Substitutions in an antibody Fv against a bacterial phosphoesterase

The starting design is an antibody Fv whose heavy chain (HC) and light chain (LC) sit on neighbouring patches of a bacterial phosphoesterase. The HC meets an acidic stretch in and just beyond a helix, while the LC covers largely nonpolar side chains on nearby loops. All structures and binding effects here are computed, with a model scoring the interface, and none is measured.

Target sequence: MKIGVLSDTHLHSLDAGSKLASKLLNGPFTDVDVILHAGDCVFTDLENCFYPIPWYGVRGNMDVGQATLPVSRVLDLGGKKIGMIHGWGSGCDIETHVLDYFADCHLDVLIFGHSHRPVCRQLNNMLLLNPGSPTDRRSAPYHTVALLNIESDAVTAEIIRIDNRVTSKHYEKG

Starting design: VH: EVQLQQSGADLVKPGASVKLSCTASGFSITEHRIHWVKQRPEQGLEWIGRIRTRSQEIKYDPKFQGKATITTDTSSNTAYLQLSSLTSEDTAVYYCASSDPGGEYAMHYWGQGTSVTVSS VL: DIQMTQSPASLSASVGETVTITCRASGNVYIFSAWYQQKQGKSPQLLVYSAVTLADGVPSRFSGSGSGTQYSLKINSLQPEDFGSYYCQHAIGYPLTFGGGTKLEIK

In silico complex, binder last:
């Protein structure tokens, strides 16, 4: 199972959403089975730019008034448990907050956003993943998304740079 | 049906201790966080503390440190609040409540409350 | 510690009126606020969580709003069963704290 992961898109128009979707679907998100968005979508119709691919989103701090977006999710995908929340706070506090939020859950993957900085590392048999932002990198060196690959016995992820050329950083569990 | 059933009212003397119970039905307390909340007569709500039942991690409001002790018995699906060295300020209704695992700390389910009256 | 300052402390209104109760947090609670209703002699019941999300079974005449430090509960077209006490809560960190409450009375 191949999962496209993005966050903090901060888009304000259909035109910008369509351009991002075209870039990803013709590039790193070619043949993905599912798309996960870790919040601060802002443009609520971004999901429709990826139709018909299944889409799961969560509410970020900039998704004001989106009562139908859940604050968090726990998904069963490819036989693995995936927790997803946008996150809050600043600096290294963000990871502490999201880990505490899910402390009572058994997760194979924890996905978050908010910092706009990519993270992909193993933590106690759980993959901790932040895709960064494809459109608003802030202080991060590149605009990024992530690919999450789920096999029967393995979970791996890649951070993919999407500036002018697609470049991946491959991260593995274990 | 999800329910939190609390023990009955207690009339106790100053200096004594009391142990209140809160039994869950329709869910396992190992899947939730159990909170205790105090409400004095004609007053608002005060959070006492909570337990993460699976890990047994407990947090208290500092105001209740040494006054309150939260425990659980997973085999009976029951949480407990023990109050020690009772004074008239401990006269209140005590609620148990649950919040979802891996969720925010909003309390989705509440027990009916247990009245504790401390009278000399 | 984050404190929740709730206003007004009491409110008198008639059936059919629209009322708004406000709550200010002493620090940023992002979107993690909740609202509870407590009727006389009963336990509190969750109305709203995550600032805007209605709890199961709560009528659509209730709505929550706000972010950061400012939060509101709005009740449109008051019904007889809506009279009672209302409490806000931050739902993000420890200790958890409630607002001082608003007693909503029939006029």
């Amino acid at each position: 199972m191949k999962i496209g992961v993005l966050s903090d898109t901060h888009l304000h128009s259909l035109d910008a959403g369509s351009k991002l979707a075209s870039k990803l679907l013709n590039g790193p998100f070619t043949d993905v089975d599912v798309i996960l968005h870790a919040g601060d979508c802002v443009f609520t119709d971004l999901e429709n730019c990826f139709y018909p691919i299944p889409w799961y989103g969560v509410r970020g701090n900039m998704d004001v008034g989106q009562a139908t977006l859940p604050v968090s999710r726990v998904l069963d995908l490819g036989g693995k448990k995936i927790g997803m929340i946008h996150g809050w706070g600043s600096g290294c506090d963000i990871e502490t907050h999201v880990l505490d939020y899910f402390a009572d859950c058994h997760l194979d993957v924890l996905i978050f956003g908010h910092s706009h900085r990519p993270v992909c590392r193993q933590l106690n048999n759980m993959l901790l993943l932040n895709p960064g932002s494809p459109t608003d990198r802030r202080s991060a060196p590149y605009h990024t998304v992530a690919l999450l690959n789920i096999e029967s016995d393995a979970v791996t992820a890649e951070i993919i740079r999407i500036d002018n050329r697609v470049t991946s950083k491959h991260y593995e569990k274990g | 049906e999800v329910q939190l059933q609390q023990s009955g009212a207690d009339l106790v003397k100053p200096g004594a201790s009391v142990k209140l119970s809160c039994t869950a039905s329709g869910f396992s307390i190992t899947e939730h966080r159990i909170h205790w909340v105090k409400q004095r007569p004609e007053q608002g709500l005060e959070w006492i503390g909570r337990i993460r039942t699976r890990s047994q991690e407990i947090k208290y409001d500092p105001k209740f440190q040494g006054k309150a002790t939260i425990t659980t018995d997973t085999s009976s699906n029951t949480a407990y609040l023990q109050l020690s060295s009772l004074t008239s300020e401990d006269t209140a209704v005590y609620y148990c409540a649950s919040s979802d695992p891996g969720g925010e700390y909003a309390m989705h389910y509440w027990g009916q409350g247990t009245s504790v009256t401390v009278s000399s | 510690d984050i404190q929740m300052t709730q206003s007004p402390a009491s409110l008198s209104a008639s059936v059919g009126e629209t009322v708004t109760i406000t709550c200010r947090a002493s620090g940023n609670v992002y979107i993690f606020s909740a609202w509870y209703q407590q009727k006389q002699g009963k336990s509190p019941q969750l109305l709203v969580y995550s600032a805007v999300t209605l709890a199961d079974g709560v009528p659509s005449r209730f709505s929550g709003s706000g972010s950061g430090t400012q939060y509101s509960l709005k009740i449109n077209s008051l019904q007889p069963e809506d009279f009672g006490s209302y409490y806000c809560q931050h739902a993000i960190g420890y200790p958890l704290t409630f607002g001082g409450g608003t007693k909503l009375e029939i006029k």

Numbering runs sequentially along each chain rather than by an antibody scheme, and residues without an HC or LC label belong to the target. At the outset, HC Arg33 and HC Arg52 form salt bridges with Asp104 and Asp100, respectively, and the HC CDR3 loop hydrogen-bonds to Asp100 and Tyr101. The LC rests against Trp88, Val71, Ala67 and Arg59. Each mutant is compared with its parent, the best design up to that point.

1. LC Tyr30 lies against Trp88 and Gly89 and hydrogen-bonds to the Gly89 backbone. What does LC Y30D do? Predicted affinity decreases, and the parent stays. The mutant cannot be placed on the target with confidence. A short, charged aspartate probably neither covers the tryptophan nor reaches the backbone as tyrosine does.

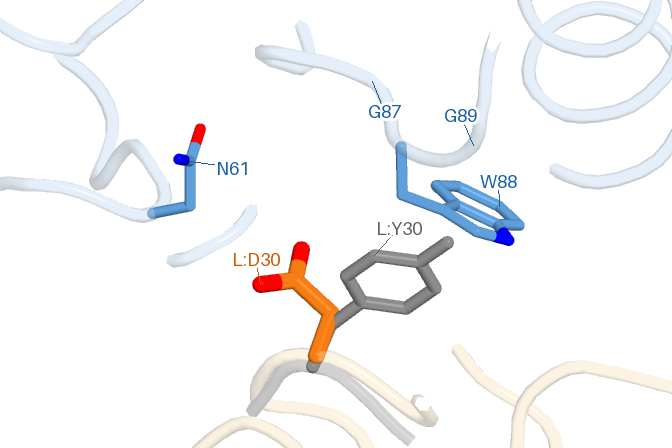
LC Y30D beside Asn61, Trp88 and Gly89, with the old side chain gray, the new one orange and target residues blue. Here and below, any dashes link polar atoms that lie close in one sampled model; some don't hold up in repeat predictions, and the text doesn't count them.

2. LC Phe32 contacts Val71 and Trp88, while the LC Ser50 backbone and LC Thr53 hydrogen-bond to Arg59. How does LC F32Y/S50H/T53W fare? It is inferior by the score and is dropped. No reliable binding mode emerges. All three side chains grow, so crowding is plausible, but no single substitution can be blamed.

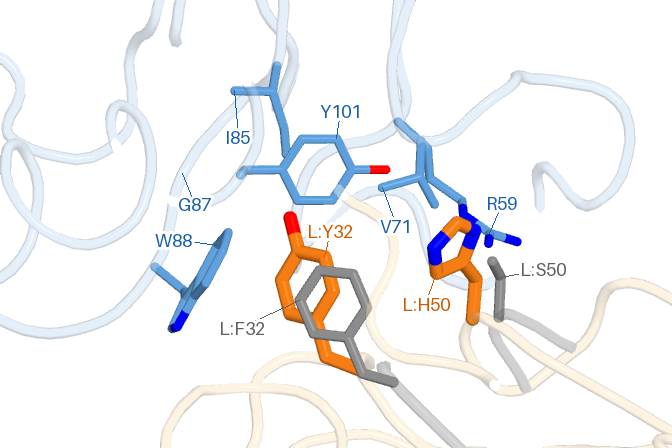
LC F32Y/S50H, with target residues including Arg59, Val71, Trp88 and Tyr101.

3. HC Arg52 has a salt bridge to Asp100 and a hydrogen bond to its backbone, HC Arg54 grazes Asp104, and HC Ser55 has no regular partner. What follows from HC R52Y/R54S/S55D? The combination is predicted to be severely damaging and is discarded. Its placement is uncertain. Removing two positive charges and adding a negative one likely suits this acidic patch poorly.

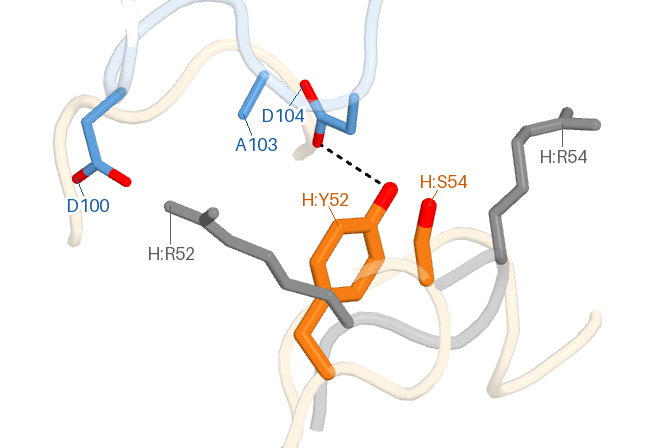
HC R52Y/R54S near Asp100, Ala103 and Asp104.

4. HC Tyr105 hydrogen-bonds to Asp100. What is the effect of HC Y105E? The substitution is computed to be favorable, and this mutant becomes the parent. HC Glu105 makes no lasting contact, but the HC Gly102 backbone gains a hydrogen bond to Asp104. The loop may settle differently without the bulky ring, though the contacts do not really explain why an acid helps near an aspartate.

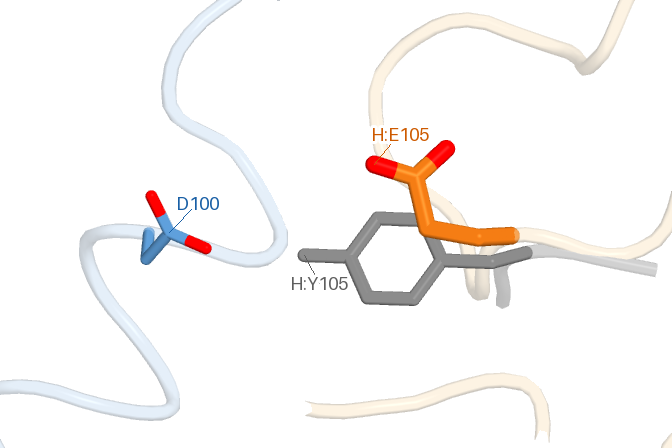
HC Y105E and the target's Asp100.

5. HC Gly103 shares a backbone-to-backbone hydrogen bond with Tyr101, HC Glu104 brushes that same residue, and LC Tyr30 covers Trp88 and Gly89. How does HC G103N/E104N with LC Y30G compare? Predicted affinity decreases sharply, so the parent stands. The model finds no dependable arrangement. Losing the tyrosine ring could expose Trp88, and replacing the glycine could strain the HC loop, but these effects are not separated.

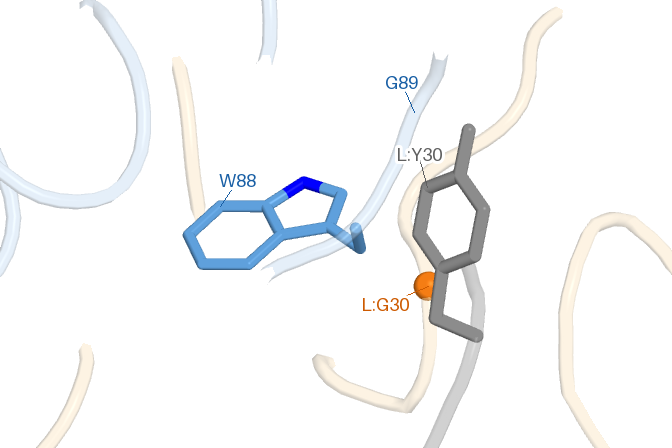
LC Y30G next to Trp88 and Gly89.

6. HC Gly102 hydrogen-bonds through its backbone to Asp104. What happens with HC G102D? This is computed to be highly unfavorable and is not kept. The complex is no longer modelled with confidence. The new carboxylate would sit near Asp104 and the rings of Tyr101 and Phe102, where charge repulsion and the cost of shedding water could both count against it.

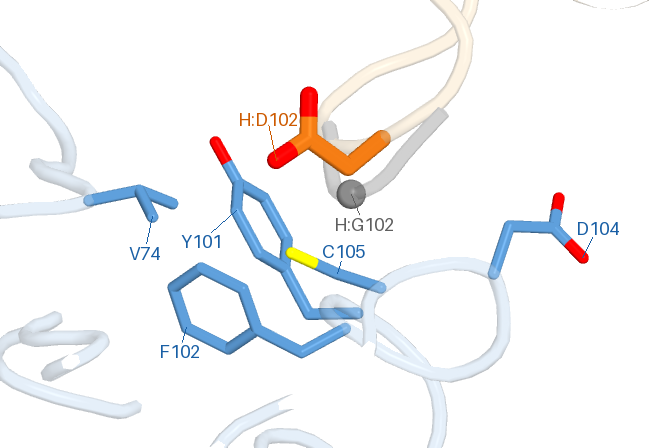
HC G102D among Tyr101, Phe102, Asp104 and Cys105.

7. HC Arg52 pairs with Asp100 and leans on Asp104, HC Gly103 bonds to the Tyr101 backbone, and LC Ile92 touches Trp88. Where does HC R52F/G103D with LC I92L rank? It is far inferior by the score and is set aside. Its contacts cannot be reliably assigned. Phenylalanine cannot make a salt bridge and aspartate adds acid near an acidic surface, either of which might outweigh the conservative LC change.

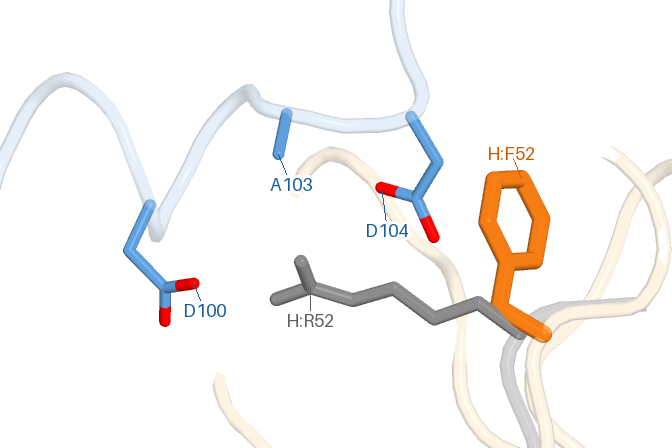
HC R52F laid onto the parent's pose, beside Asp100, Ala103 and Asp104.

8. HC Pro101 rests on Asp104, HC Gly103 holds the Tyr101 backbone, and LC Val52 meets Ala67. What comes of HC P101E/G103F with LC V52I? The model predicts heavy damage, and the parent remains. No trustworthy pose results. Glutamate may repel Asp104, and a third different replacement of HC Gly103 in a poor mutant suggests, without proving, that this position needs glycine.

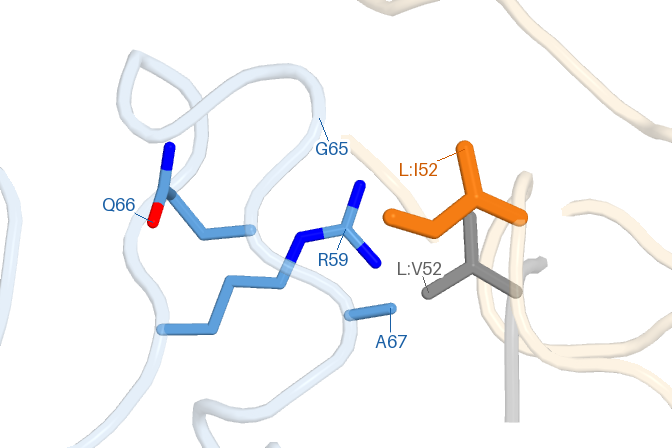
LC V52I near Arg59, Gly65, Gln66 and Ala67.

9. HC Arg52 engages both the side chain and the backbone of Asp100 and also contacts Asp104. What does HC R52K do? Predicted affinity decreases steeply, and arginine is retained. Lysine still touches Asp104 but makes neither bond to Asp100, and HC Arg33 loses its hydrogen bond to the Tyr101 backbone. Positive charge alone seems insufficient. Arginine's flat guanidinium group can donate hydrogen bonds in several directions, which lysine, tyrosine and phenylalanine cannot match.

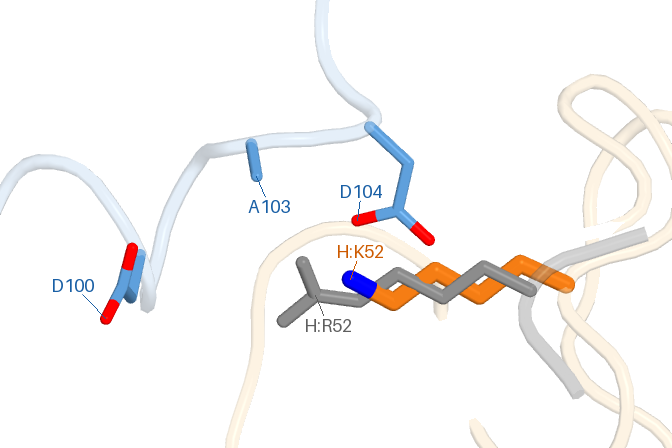
HC R52K with Asp100, Ala103 and Asp104.

10. LC Ser33 has no consistent contact with the target. How does LC S33L turn out? It is predicted to be advantageous and joins the parent. The leucine also stays clear of the target, so contacts offer no explanation. It may fill space within the LC and steady the loop carrying LC Tyr30, Ile31 and Phe32.

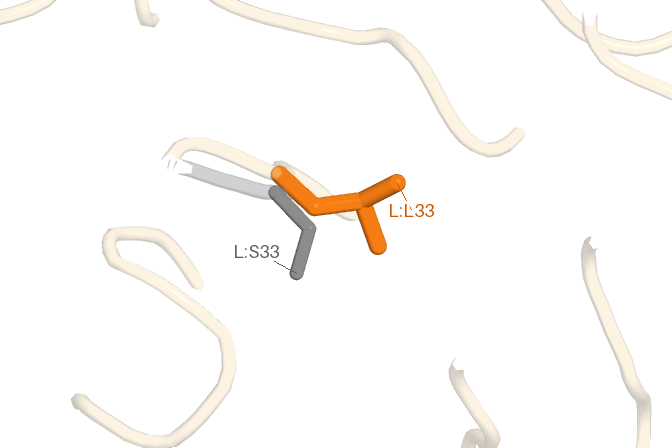
LC S33L, with no target residue close enough to be drawn.

11. HC Glu105 lacks a steady partner, LC Ile31 touches Val71, and LC Thr53 only skims Arg59 and Ala67. What is the result of HC E105Y with LC I31L/T53N? The set is computed to be strongly unfavorable and is rejected. Its position on the target is unresolved. Undoing the helpful glutamate substitution is a plausible cause, and the two LC substitutions cannot be judged separately here.

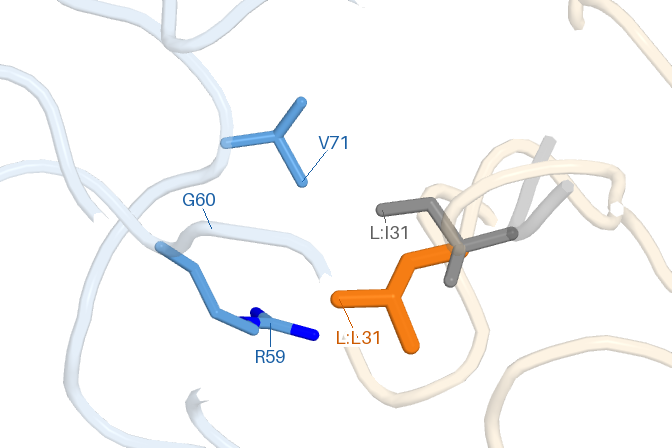
LC I31L beside Arg59, Gly60 and Val71.

12. HC Pro101 contacts Asp104, LC Ile31 contacts Val71, and LC Ala51 has no stable contact. How does HC P101V with LC I31L/A51V perform? It is superior by the score and becomes the parent. HC Val101 reaches Cys105 as well as Asp104, and LC Leu31 spreads over Arg59, Gly60, Val64 and Val71, while LC Val51 has no steady contact. HC Arg52 gains a salt bridge to Asp104 and the HC Glu104 backbone bonds to Tyr101, although HC Gly102 loses its bond to Asp104. Broader nonpolar contact probably helps, but the credit belongs to the group.

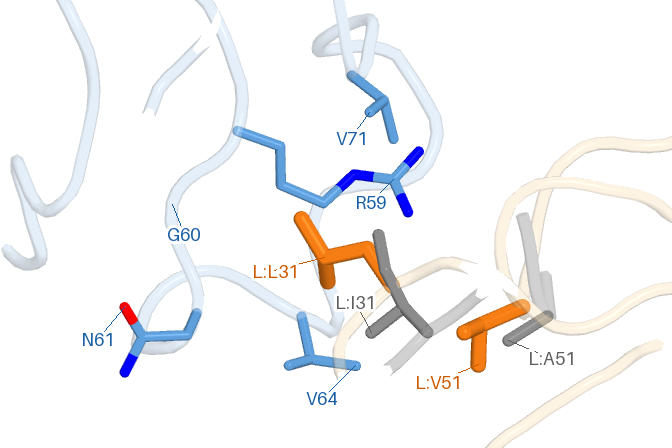
LC I31L/A51V with Arg59, Gly60, Asn61, Val64 and Val71.

13. HC Arg54 hydrogen-bonds to the Asp104 backbone, HC Val101 touches Asp104 and Cys105, and LC Val52 sits on Ala67. What does HC R54W/V101I with LC V52L bring? Predicted affinity decreases, and none of the three is adopted. HC Trp54 keeps the backbone bond and lies against Asp104, LC Leu52 adds Arg59 and Gly65, and HC Ile101 loses Cys105. The added contact may not repay the loss of a positive charge near the acidic patch or of the fit against Cys105.

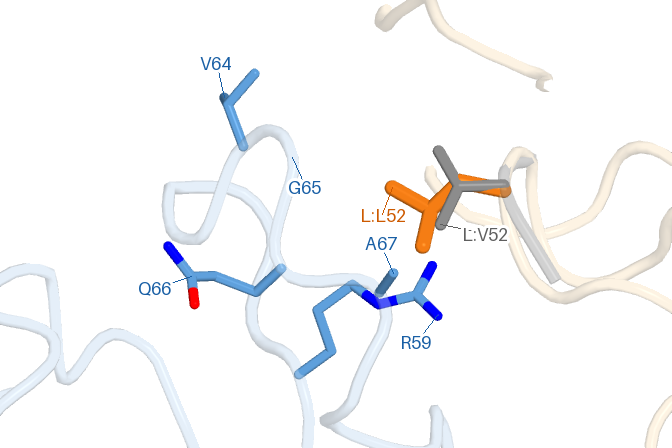
LC V52L among Arg59, Val64, Gly65 and Ala67.

14. HC Arg33 bonds to Asp104 and the Tyr101 backbone. LC Tyr30 contacts Asn61, Trp88 and the Gly89 backbone, and LC Phe32 meets Val71, Trp88 and Tyr101. What happens with HC R33W and LC Y30L/F32K? Together they are predicted to be very damaging, so the parent is unchanged. The modelled placement is unreliable. The mutant gives up a salt-bridging arginine and two aromatic rings and puts a charge in a nonpolar cluster, any of which could contribute.

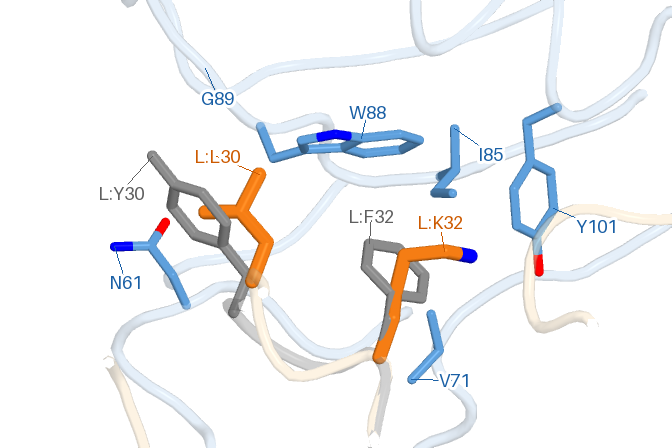
LC Y30L/F32K laid onto the parent's pose, with Asn61, Val71, Trp88, Gly89 and Tyr101.

15. HC Gly102 lightly brushes Ser72, Tyr101, Phe102, Asp104 and Cys105, LC Thr53 hydrogen-bonds to Arg59, and LC Ile92 lies on Trp88. How does HC G102L with LC T53N/I92A compare? The mutant is computed to be favorable and replaces the parent. HC Leu102 nestles against Tyr101 and Phe102, LC Asn53 keeps Arg59 and adds a bond to the Ala67 backbone, and the LC Ala92 backbone bonds to Trp88. HC Arg33 and HC Arg50 gain salt bridges to Asp100, whose backbone HC Arg33 also binds. The HC Arg52 bridge to Asp104 and the HC Glu104 bond to Tyr101 are lost. Leucine plausibly suits this aromatic spot better than aspartate did, though its contribution is not isolated.

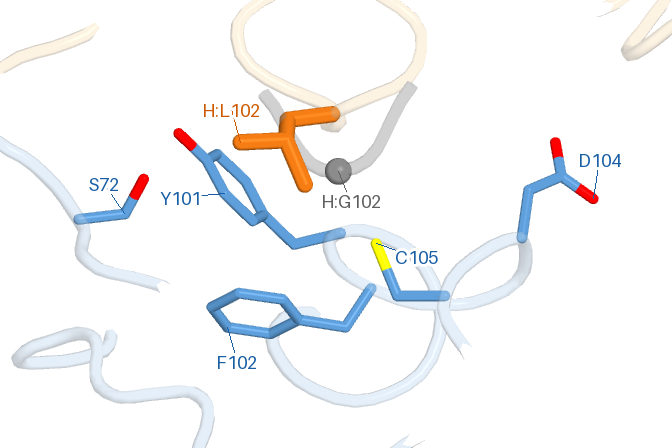
HC G102L with Ser72, Tyr101, Phe102, Asp104 and Cys105.

This last mutant is the best overall, far superior to the starting design by the score, and its interface is predicted with confidence. It carries HC P101V/G102L/Y105E and LC I31L/S33L/A51V/T53N/I92A.

Final design: VH: EVQLQQSGADLVKPGASVKLSCTASGFSITEHRIHWVKQRPEQGLEWIGRIRTRSQEIKYDPKFQGKATITTDTSSNTAYLQLSSLTSEDTAVYYCASSDVLGEEAMHYWGQGTSVTVSS VL: DIQMTQSPASLSASVGETVTITCRASGNVYLFLAWYQQKQGKSPQLLVYSVVNLADGVPSRFSGSGSGTQYSLKINSLQPEDFGSYYCQHAAGYPLTFGGGTKLEIK

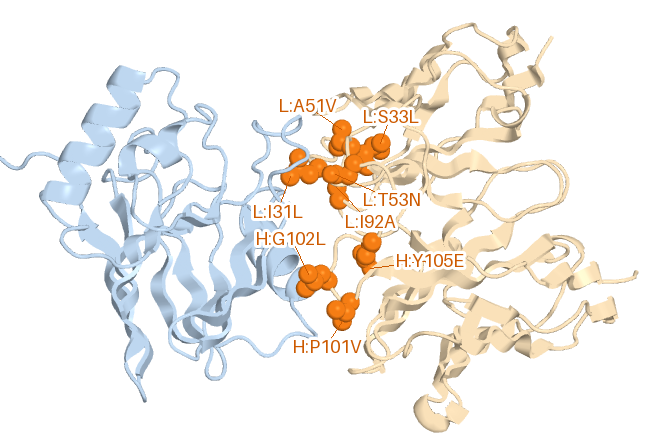
The whole final complex, with the target pale blue, the binder pale orange and side chains that differ from the start as orange spheres.

Against this target, the predictions favor arginines around Asp100, supplied by HC Arg33, Arg50 and Arg52, with a further hydrogen bond from LC Tyr94. The evidence is clearest at HC position 52, where even lysine falls far short. In HC CDR3, they favor valine at 101, leucine at 102 against the target's Tyr101 and Phe102, and glycine at 103 for the backbone bond, though these preferences rest on grouped substitutions.

On the LC, they favor aromatic Tyr30 and Phe32 against the target's Trp88, with a small residue at LC position 92 bonding through its backbone. Aliphatic LC Leu31, Val51 and Val52 cover the target's Val64, Ala67 and Val71, while the LC Ser50 backbone and LC Asn53 hold Arg59. LC Leu33 helps without touching the target.

The predictions disfavor aspartate at LC position 30 or HC position 102 and, less certainly, extra bulk in LC CDR2 at positions 50, 52 and 53. New acids facing the acidic patch are generally best avoided, with one unexplained exception: HC Glu105 is preferred to tyrosine even though it ends up, like HC Glu57, close to the target's Asp100.